# An antibody Fv against the phenylalanine loop of VapC45

A phenylalanine leading into a proline-glycine-proline stretch marks this site on VapC45, a putative ribonuclease from Mycobacterium tuberculosis. All structures and binding outcomes here are computed predictions, not measurements.

Target sequence: MQPDRNLLADLDHIFVDRSLGAVQVPQLLRDAGFRLTTMREHYGETQAQSVSDHKWIAMTAECGWIGFHKDANIRRNAVERRTVLDTGARLFCVPRADILAEQVAARYIASLAAIARAARFPGPFIYTVHPSKIVRVL

Starting Fv: VH: EVQLVESGAEVKKPGSSVKVSCKASGYTFKKYVMHWVRQAPGQGLEWMGGIYPKRDVAYYAQKFQGRVTITADESTSTAYMELSSLRSEDTAVYYCARAKKKVAWALEVWGQGTTVTVSS VL: QSALTQPASVSGSLGQSVTISCTGTSSDIEDLFGLSWYQQHPGKAPNLMIYETKRISGVSNRFSGSKSGNTASLTISGLQAEDEADYYCSSTDSDPNIVFGGGTKLTVL

Predicted structure:
């Protein structure tokens, strides 16, 4: 699937949390034209394993970036949800732990138009990313 | 001091248009979403739409899609709401309201309201 | 009718407590995302009191907000004469649009 280049150009920069893996999902998204920075790239290899959710979520809000991550329990993740509300962060979450990197990347690619539409505005919000749609959960 | 000052009251005939202005001061205009909310006499609040001036992106309540245009002029720190094809039920007070910083849907600062009366 | 339902009126005596409910009645609104409460005195613009159950700076701690399921509550304790006003809840749908409740008139006796 060839993503819309105009939508990609208008989309804010993406931070990819380590929950999506360090290599395969980021590479698949880059190959599709997404502009992103990984946890390792932003914080360095030594710090990347110890950066808290609070810290990277707050960083994305300060930088005007959006965040991509994976969390099967996002609806019950009270700490993350509070952090998003407090910081104004804008997150797009794959709500499953047990899918392949290609399936994760495919969800983001298939929902590019919806993600880009939501990301035109300030937060706070969290959307879950499904195979063919996004759903607001905060 | 953050202030939103709206344009003066208007009396309009059915079928015409109205354009209300909202002059902002005391903050960085482009960094906050500006909303428009109306209130008919004796009725509740009704959201019409909003604009994020930093991106020049407006969005509208479905009810008003096609009749409302919301714009912003960064050089004058002024937002505008234009409602066309006016009917008697559009008689209302029209408020501009600025969102709280980083909370796009919490309407923290309000203008004084502009009364628009639509009558034959 | 709004997708957020509030009672048309509530009343309470000076010094008592009152609770105003706000219920999301559609699937797009029932999660009460972006829940906020506004106070409006006659002839004045609305004033934001609470967002996501947090009080705005300067708002008395007599005002508290909560939500559970599809229902939010604004509780006002130690009622004072100046609390007599209209109160609106608001929430956002998935677009996001802001939706206001129909408003509740609070009478202080």
């Amino acid at each position: 699937m060839q993503p819309d280049r105009n939508l990609l150009a208008d989309l804010d920069h993406i931070f990819v949390d380590r929950s999506l893996g360090a290599v395969q999902v980021p590479q698949l998204l880059r190959d599709a034209g997404f502009r992103l920075t990984t946890m390792r790239e932003h914080y360095g290899e030594t710090q990347a394993q110890s950066v808290s959710d609070h810290k990277w979520i707050a960083m994305t809000a300060e930088c005007g970036w959006i965040g991509f991550h994976k969390d099967a329990n996002i609806r019950r993740n009270a700490v993350e949800r509070r952090t998003v509300l407090d910081t104004g962060a804008r997150l797009f979450c794959v709500p499953r732990a047990d899918i392949l990197a290609e399936q994760v990347a495919a969800r983001y690619i298939a929902s590019l138009a919806a993600i880009a539409r939501a990301a035109r505005f300030p937060g706070p919000f969290i959307y879950t990313v499904h195979p063919s749609k996004i759903v607001r959960v905060l | 001091e953050v202030q939103l000052v709206e344009s003066g009251a208007e009396v309009k005939k059915p079928g015409s248009s109205v354009k209300v202005s909202c002059k902002a001061s005391g903050y960085t205009f482009k960094k906050y979403v500006m909303h428009w909310v109306r209130q008919a006499p004796g009725q509740g609040l009704e959201w019409m739409g909003g604009i994020y001036p930093k991106r020049d992106v407006a969005y509208y309540a479905q009810k008003f899609q096609g009749r409302v245009t919301i714009t912003a002029d960064e050089s004058t720190s002024t937002a505008y709401m234009e409602l066309s094809s006016l009917r008697s039920e559009d008689t209302a007070v029209y408020y501009c309201a600025r969102a709280k910083k980083k909370v796009a849907w919490a309407l923290e600062v309000w203008g004084q309201g502009t009364t628009v009366t639509v009558s034959s | 009718q709004s997708a957020l339902t509030q009672p048309a009126s509530v009343s309470g005596s000076l010094g008592q407590s009152v609770t105003i409910s706000c219920t999301g009645t559609s699937s797009d609104i029932e999660d009460l995302f972006g829940l906020s409460w506004y106070q409006q005195h006659p002839g004045k613009a609305p004033n934001l009191m609470i967002y996501e159950t947090k009080r705005i700076s300067g708002v008395s701690n007599r005002f508290s907000g909560s939500k559970s399921g599809n229902t939010a509550s604004l509780t006002i304790s130690g009622l004072q004469a100046e609390d007599e006003a209209d109160y609106y809840c608001s929430s956002t749908d998935s677009d996001p649009n802001i939706v206001f409740g129909g408003g509740t008139k609070l009478t202080v006796l």

Binder residues carry H: (heavy) or L: (light) and are numbered sequentially along each chain; unprefixed residues are the target's. Initially, the heavy chain surrounds the F121–P124 loop, while the light chain meets the R136 strand and the helix bearing L85 and D86. A script makes each candidate from the template, the best design so far.

## H:K102G/L:K54R/L:T92S

H:K102 in CDR-H3 forms a salt bridge with E62, as L:K54 in CDR-L2 does with D86. L:T92 in CDR-L3 hydrogen-bonds to R136. Taken together, the substitutions appear binding-neutral in the prediction and are not kept.

H:G102 gives up the E62 bridge, but L:R54 preserves the pairing with D86, and L:S92 bonds to R136 through its backbone. The lysine at H:102 may therefore be dispensable.

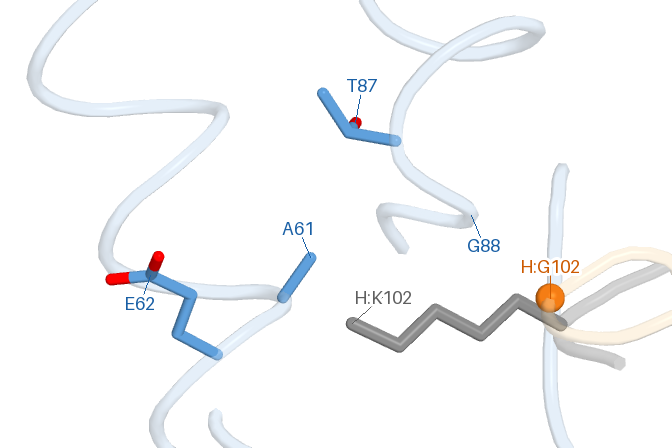
H:K102G near E62, T87 and G88, with the old side chain gray, the new residue orange and target residues blue. Dashes in these pictures mark polar contacts in a single prediction; only those that persist from model to model count as bonds in the text.

## H:W105Y/L:P96E

H:W105 in CDR-H3 rests against P124, while L:P96 in CDR-L3 has no consistent contact. Introduced into the template, this pair is a large setback for predicted binding and is dropped.

The complex is too uncertain for contacts to be read. A smaller ring or a new charge near nonpolar surface could be responsible.

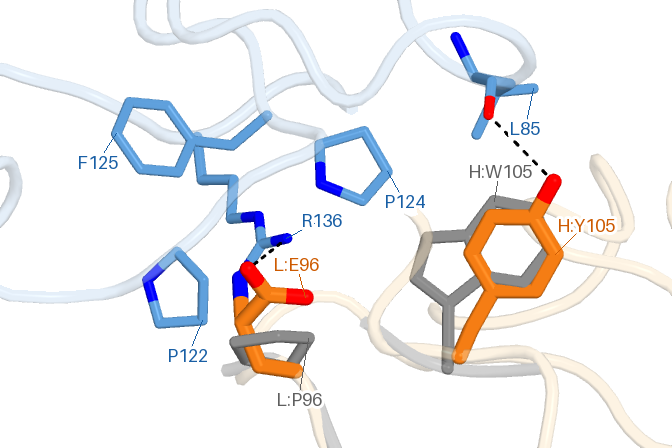
H:W105Y/L:P96E with P122, P124, F125 and R136, the old binder overlaid on the new pose.

## H:K102Y/H:A104G

H:K102 pairs with E62, and H:A104 touches P122 while bonding backbone to backbone with G123. This candidate is predicted to outperform the template and replaces it.

H:Y102 hydrogen-bonds to E62 and lies against T87, and H:G104 retains the G123 bond. H:W105 moves from P124 to F121 and bonds to the P122 backbone, while H:Y59 bonds to that of R120. Tyrosine's added surface and glycine's flexibility may both improve the fit, but their effects cannot be separated.

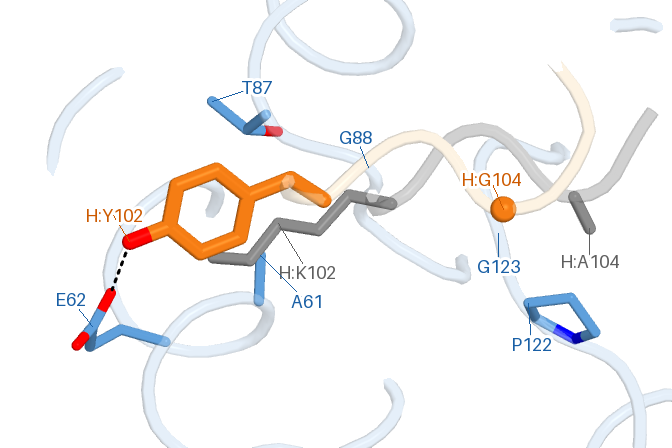
H:K102Y/H:A104G with E62, T87, P122 and G123.

## H:V57H/H:Y102N

H:V57 in CDR-H2 only grazes R120, and H:Y102 contacts E62 and T87. As a pair, these substitutions appear neutral for modelled binding, so the template stays.

H:H57 leans on R120 and hydrogen-bonds to it, while H:N102 touches T87 and bonds to its backbone. These gains plausibly offset the lost E62 bond and that between H:Y59 and R120.

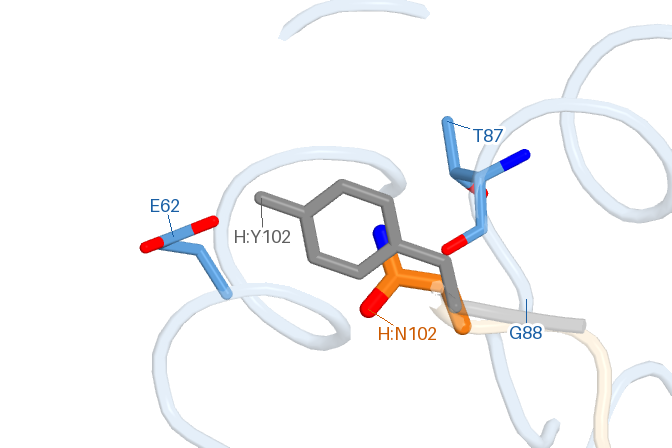
H:Y102N with E62, T87 and G88.

## H:V103T/L:K54T

H:V103 in CDR-H3 sits against P124, and L:K54 pairs with D86. In this binder, the substitutions are a predicted setback and are discarded.

H:T103 only brushes the loop, and L:T54 exchanges the salt bridge for a hydrogen bond to R82. Losing the charge pair may be the cost, though looser contact with P124 could contribute.

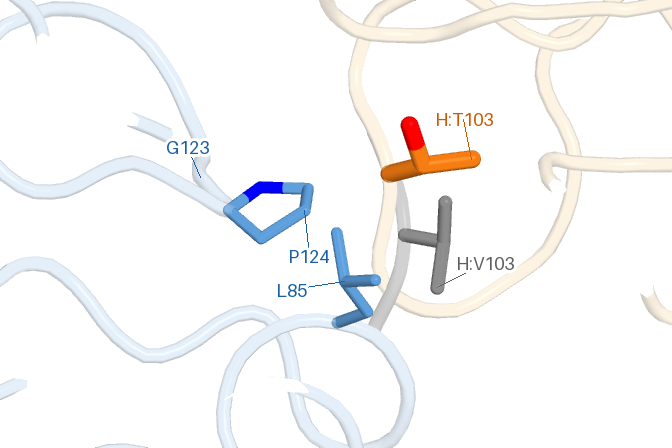
H:V103T with L85, G123 and P124.

## H:Y59L/H:G104S

H:Y59 in CDR-H2 covers F121 and P122 and bonds to the R120 backbone; H:G104 bonds to G123. The candidate slightly underperforms the template in predicted binding and is set aside.

H:S104 adds hydrogen bonding to the loop backbone, but H:L59 touches only F121. Leucine lacks tyrosine's reach and hydroxyl, which may outweigh what serine adds.

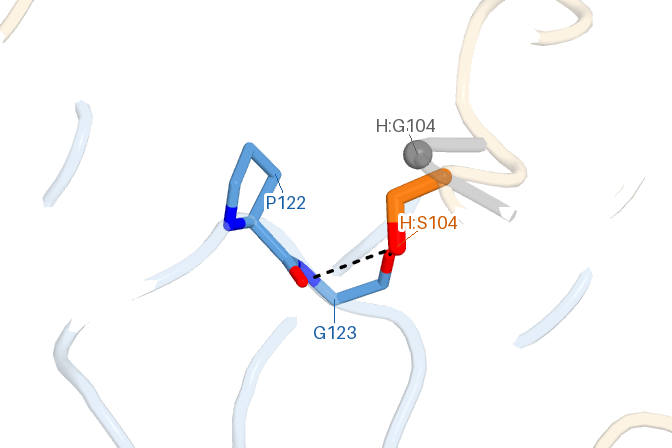
H:G104S with P122 and G123.

## H:V33M/H:V57R

H:V33 in CDR-H1 rests on P122, and H:V57 skims R120. Taken together, these substitutions are predicted to disfavor binding and are not adopted.

H:M33 still meets P122. H:R57 forms a salt bridge with D10 but lies against the similarly positive R120. Repulsion is one possible cause, and methionine's extra bulk is another.

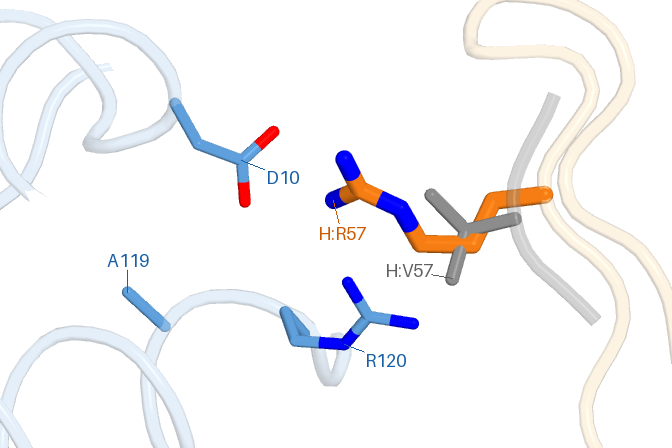
H:V57R with D10, A119 and R120.

## H:V57I/L:P96F

H:V57 scarcely reaches R120, and L:P96 now touches F121. Introduced together, the substitutions are a slight improvement for predicted binding, and both enter the template.

H:I57 settles against R120, while L:F96 contacts F121, F125, Y127 and R136. Fuller packing, including a ring against this aromatic patch, probably explains the gain, although H:W105 shifts from F121 back toward P124.

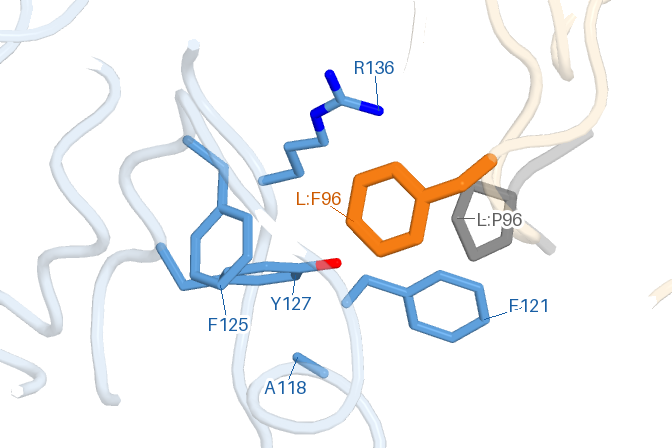
L:P96F with F121, F125, Y127 and R136.

## H:I57Y/L:K54Y

H:I57 lies against R120, and L:K54 runs alongside R82 while pairing with D86. The binder carrying both tyrosines is predicted to underperform the template, which stays.

H:Y57 keeps the R120 contact. L:Y54 lies on R82 and L85 but cannot form a salt bridge, again suggesting that the D86 pairing is useful in this setting.

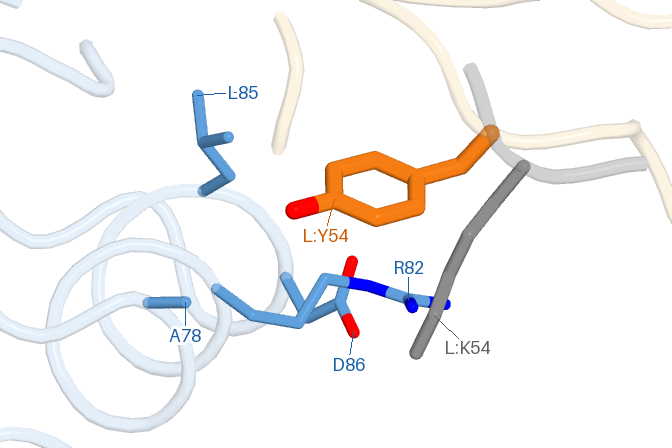
L:K54Y with R82, L85 and D86.

## H:V103T/L:I29L/L:G34N

H:V103 contacts P124, whereas L:I29 and L:G34 in CDR-L1 have no regular target partner. As a set, the substitutions appear to favor modelled binding slightly, and all are carried forward.

H:T103 stays against P124, L:N34 grazes P124 and R136, and L:L29 remains out of steady contact. H:Y59 regains P122 and its bond to R120, and H:Y102 reaches D86. The benefit may be indirect, as the substituted residues' own contacts hardly explain it.

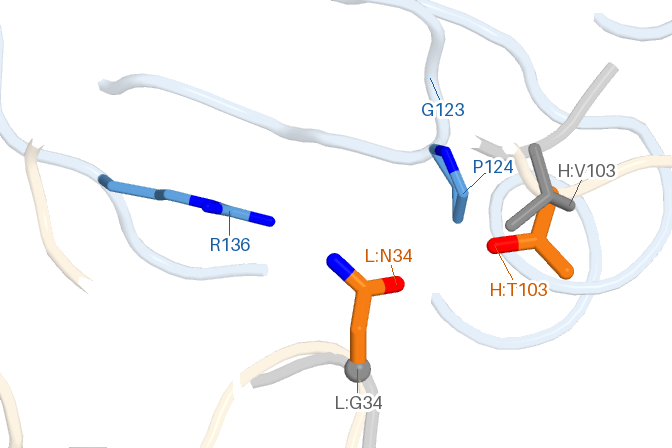
H:V103T/L:G34N with G123, P124 and R136.

## H:Y102P/L:N34L

H:Y102 lies over D86 and T87 and shares a backbone hydrogen bond with G88; L:N34 lightly touches P124 and R136. In this binder, the pair is a neutral change for predicted binding and is not retained.

H:P102 lacks that bond but fits against D86, T87 and G88, and L:L34 meets P124. This packing, with a new salt bridge from L:D95 to R117, may balance the loss.

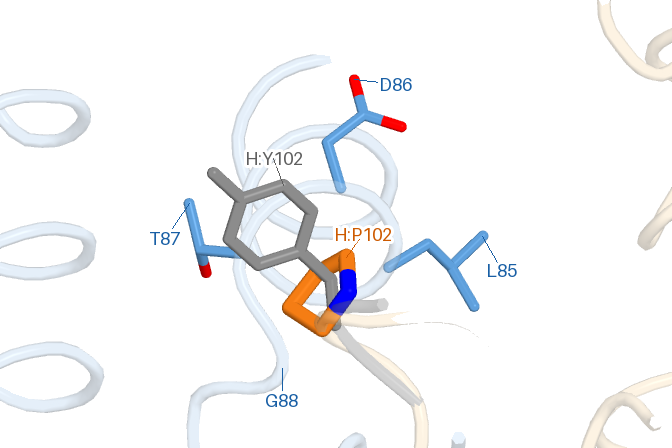
H:Y102P with D86, T87 and G88.

## H:R55H/H:T103Y

H:R55 in CDR-H2, though close to positive R90, pairs with D12 and bonds to the A119 backbone. H:T103 touches P124. This candidate falls short of the template in predicted binding and is dropped.

H:Y103 still meets P124, but the shorter, mostly uncharged H:H55 makes no lasting contact. Neighboring CDR-H2 residues also lose packing, suggesting that arginine anchors this loop, though the bulky tyrosine could share the blame.

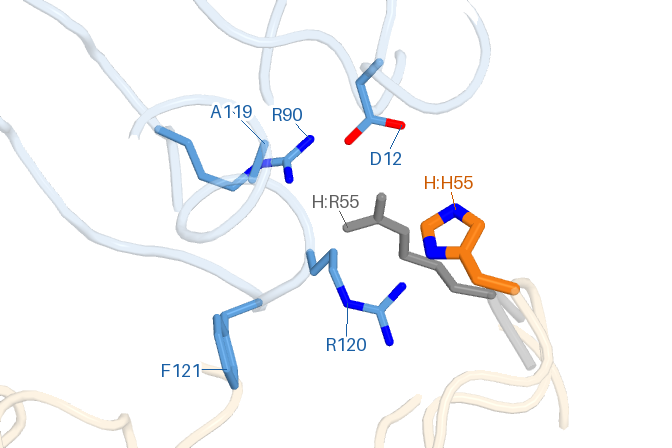
H:R55H with D12, R90 and A119.

## H:D56G/L:K54T

H:D56 in CDR-H2 has no stable target contact, and L:K54 now rests against R82 without bridging to D86. Taken together, the substitutions are predicted to be binding-neutral, leaving the template unchanged.

H:G56 finds no partner, and L:T54 hydrogen-bonds to R82. Replacing the lysine plausibly costs little here because there is no salt bridge to lose.

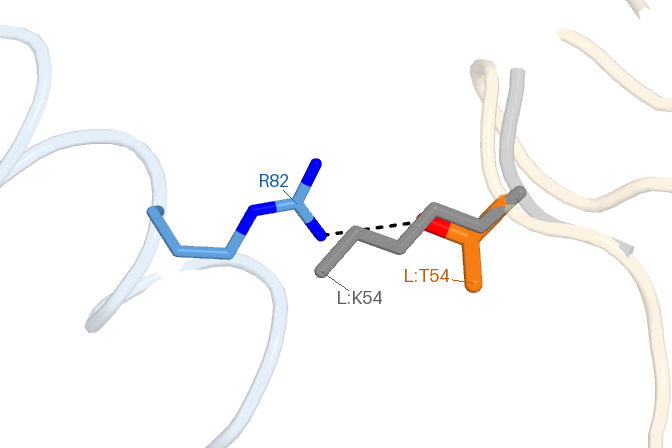
L:K54T with R82.

## L:N34D/L:D95E

L:N34 brushes P124 and R136, and L:D95 in CDR-L3 just reaches F121. Introduced into the template, the pair is neutral for computed binding and is not kept.

L:D34 forms a salt bridge with R136, while L:E95 remains marginal. Lost packing of H:Y52 on P122 and H:I57 on R120 may cancel any benefit.

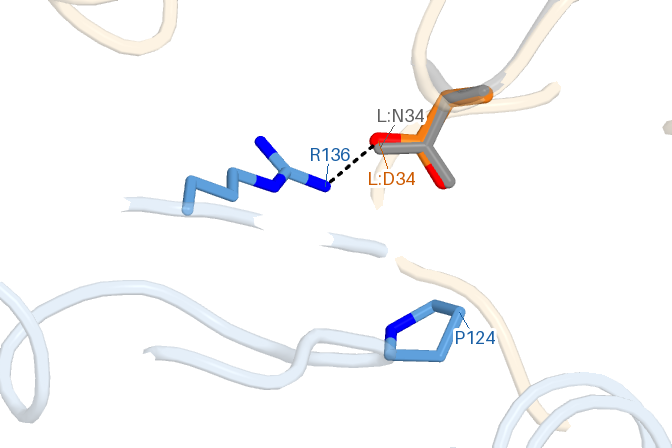
L:N34D with P124 and R136.

## The resulting Fv and what the target wants

The best design carries H:V57I/H:K102Y/H:V103T/H:A104G and L:I29L/L:G34N/L:P96F. It is predicted to bind far better than the starting Fv, with a confidently modelled interface.

Final Fv: VH: EVQLVESGAEVKKPGSSVKVSCKASGYTFKKYVMHWVRQAPGQGLEWMGGIYPKRDIAYYAQKFQGRVTITADESTSTAYMELSSLRSEDTAVYYCARAKKYTGWALEVWGQGTTVTVSS VL: QSALTQPASVSGSLGQSVTISCTGTSSDLEDLFNLSWYQQHPGKAPNLMIYETKRISGVSNRFSGSKSGNTASLTISGLQAEDEADYYCSSTDSDFNIVFGGGTKLTVL

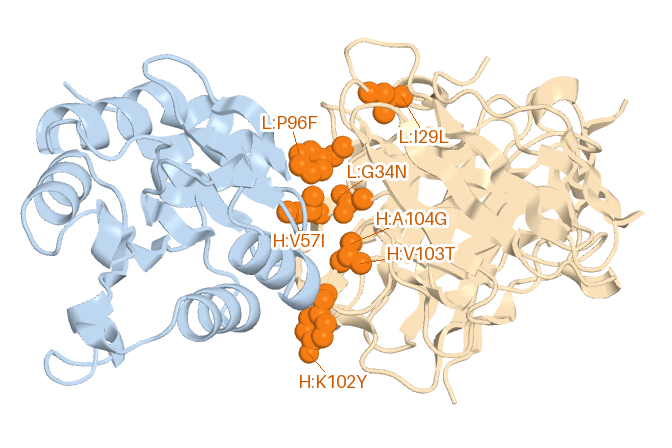
The final complex, with the target pale blue, the binder pale orange and side chains that differ from the start as orange spheres.

The predictions favor enclosing F121 and P122 with aromatic residues at H:52, H:59 and H:105, supported by a compact nonpolar residue at H:33. Phenylalanine at L:96 extends this cover to F125 and Y127. Glycine at H:104 bonds to the G123 backbone, a small branched residue at H:103 meets P124, and isoleucine at H:57 suits R120.

Around that core, the modelled interface favors arginine at H:55 for D12 and an uncharged residue at H:102 against T87, where tyrosine, asparagine and proline all appear tolerated. L:F33 covers the R136–L138 strand and L:E52 touches L85, though neither is varied.

The predictions discourage positive charge at H:57, shortening H:R55 or H:Y59, removing the charge at L:54 while it pairs with D86, and especially H:W105Y/L:P96E. Because every candidate combines substitutions, each single-position preference remains an inference.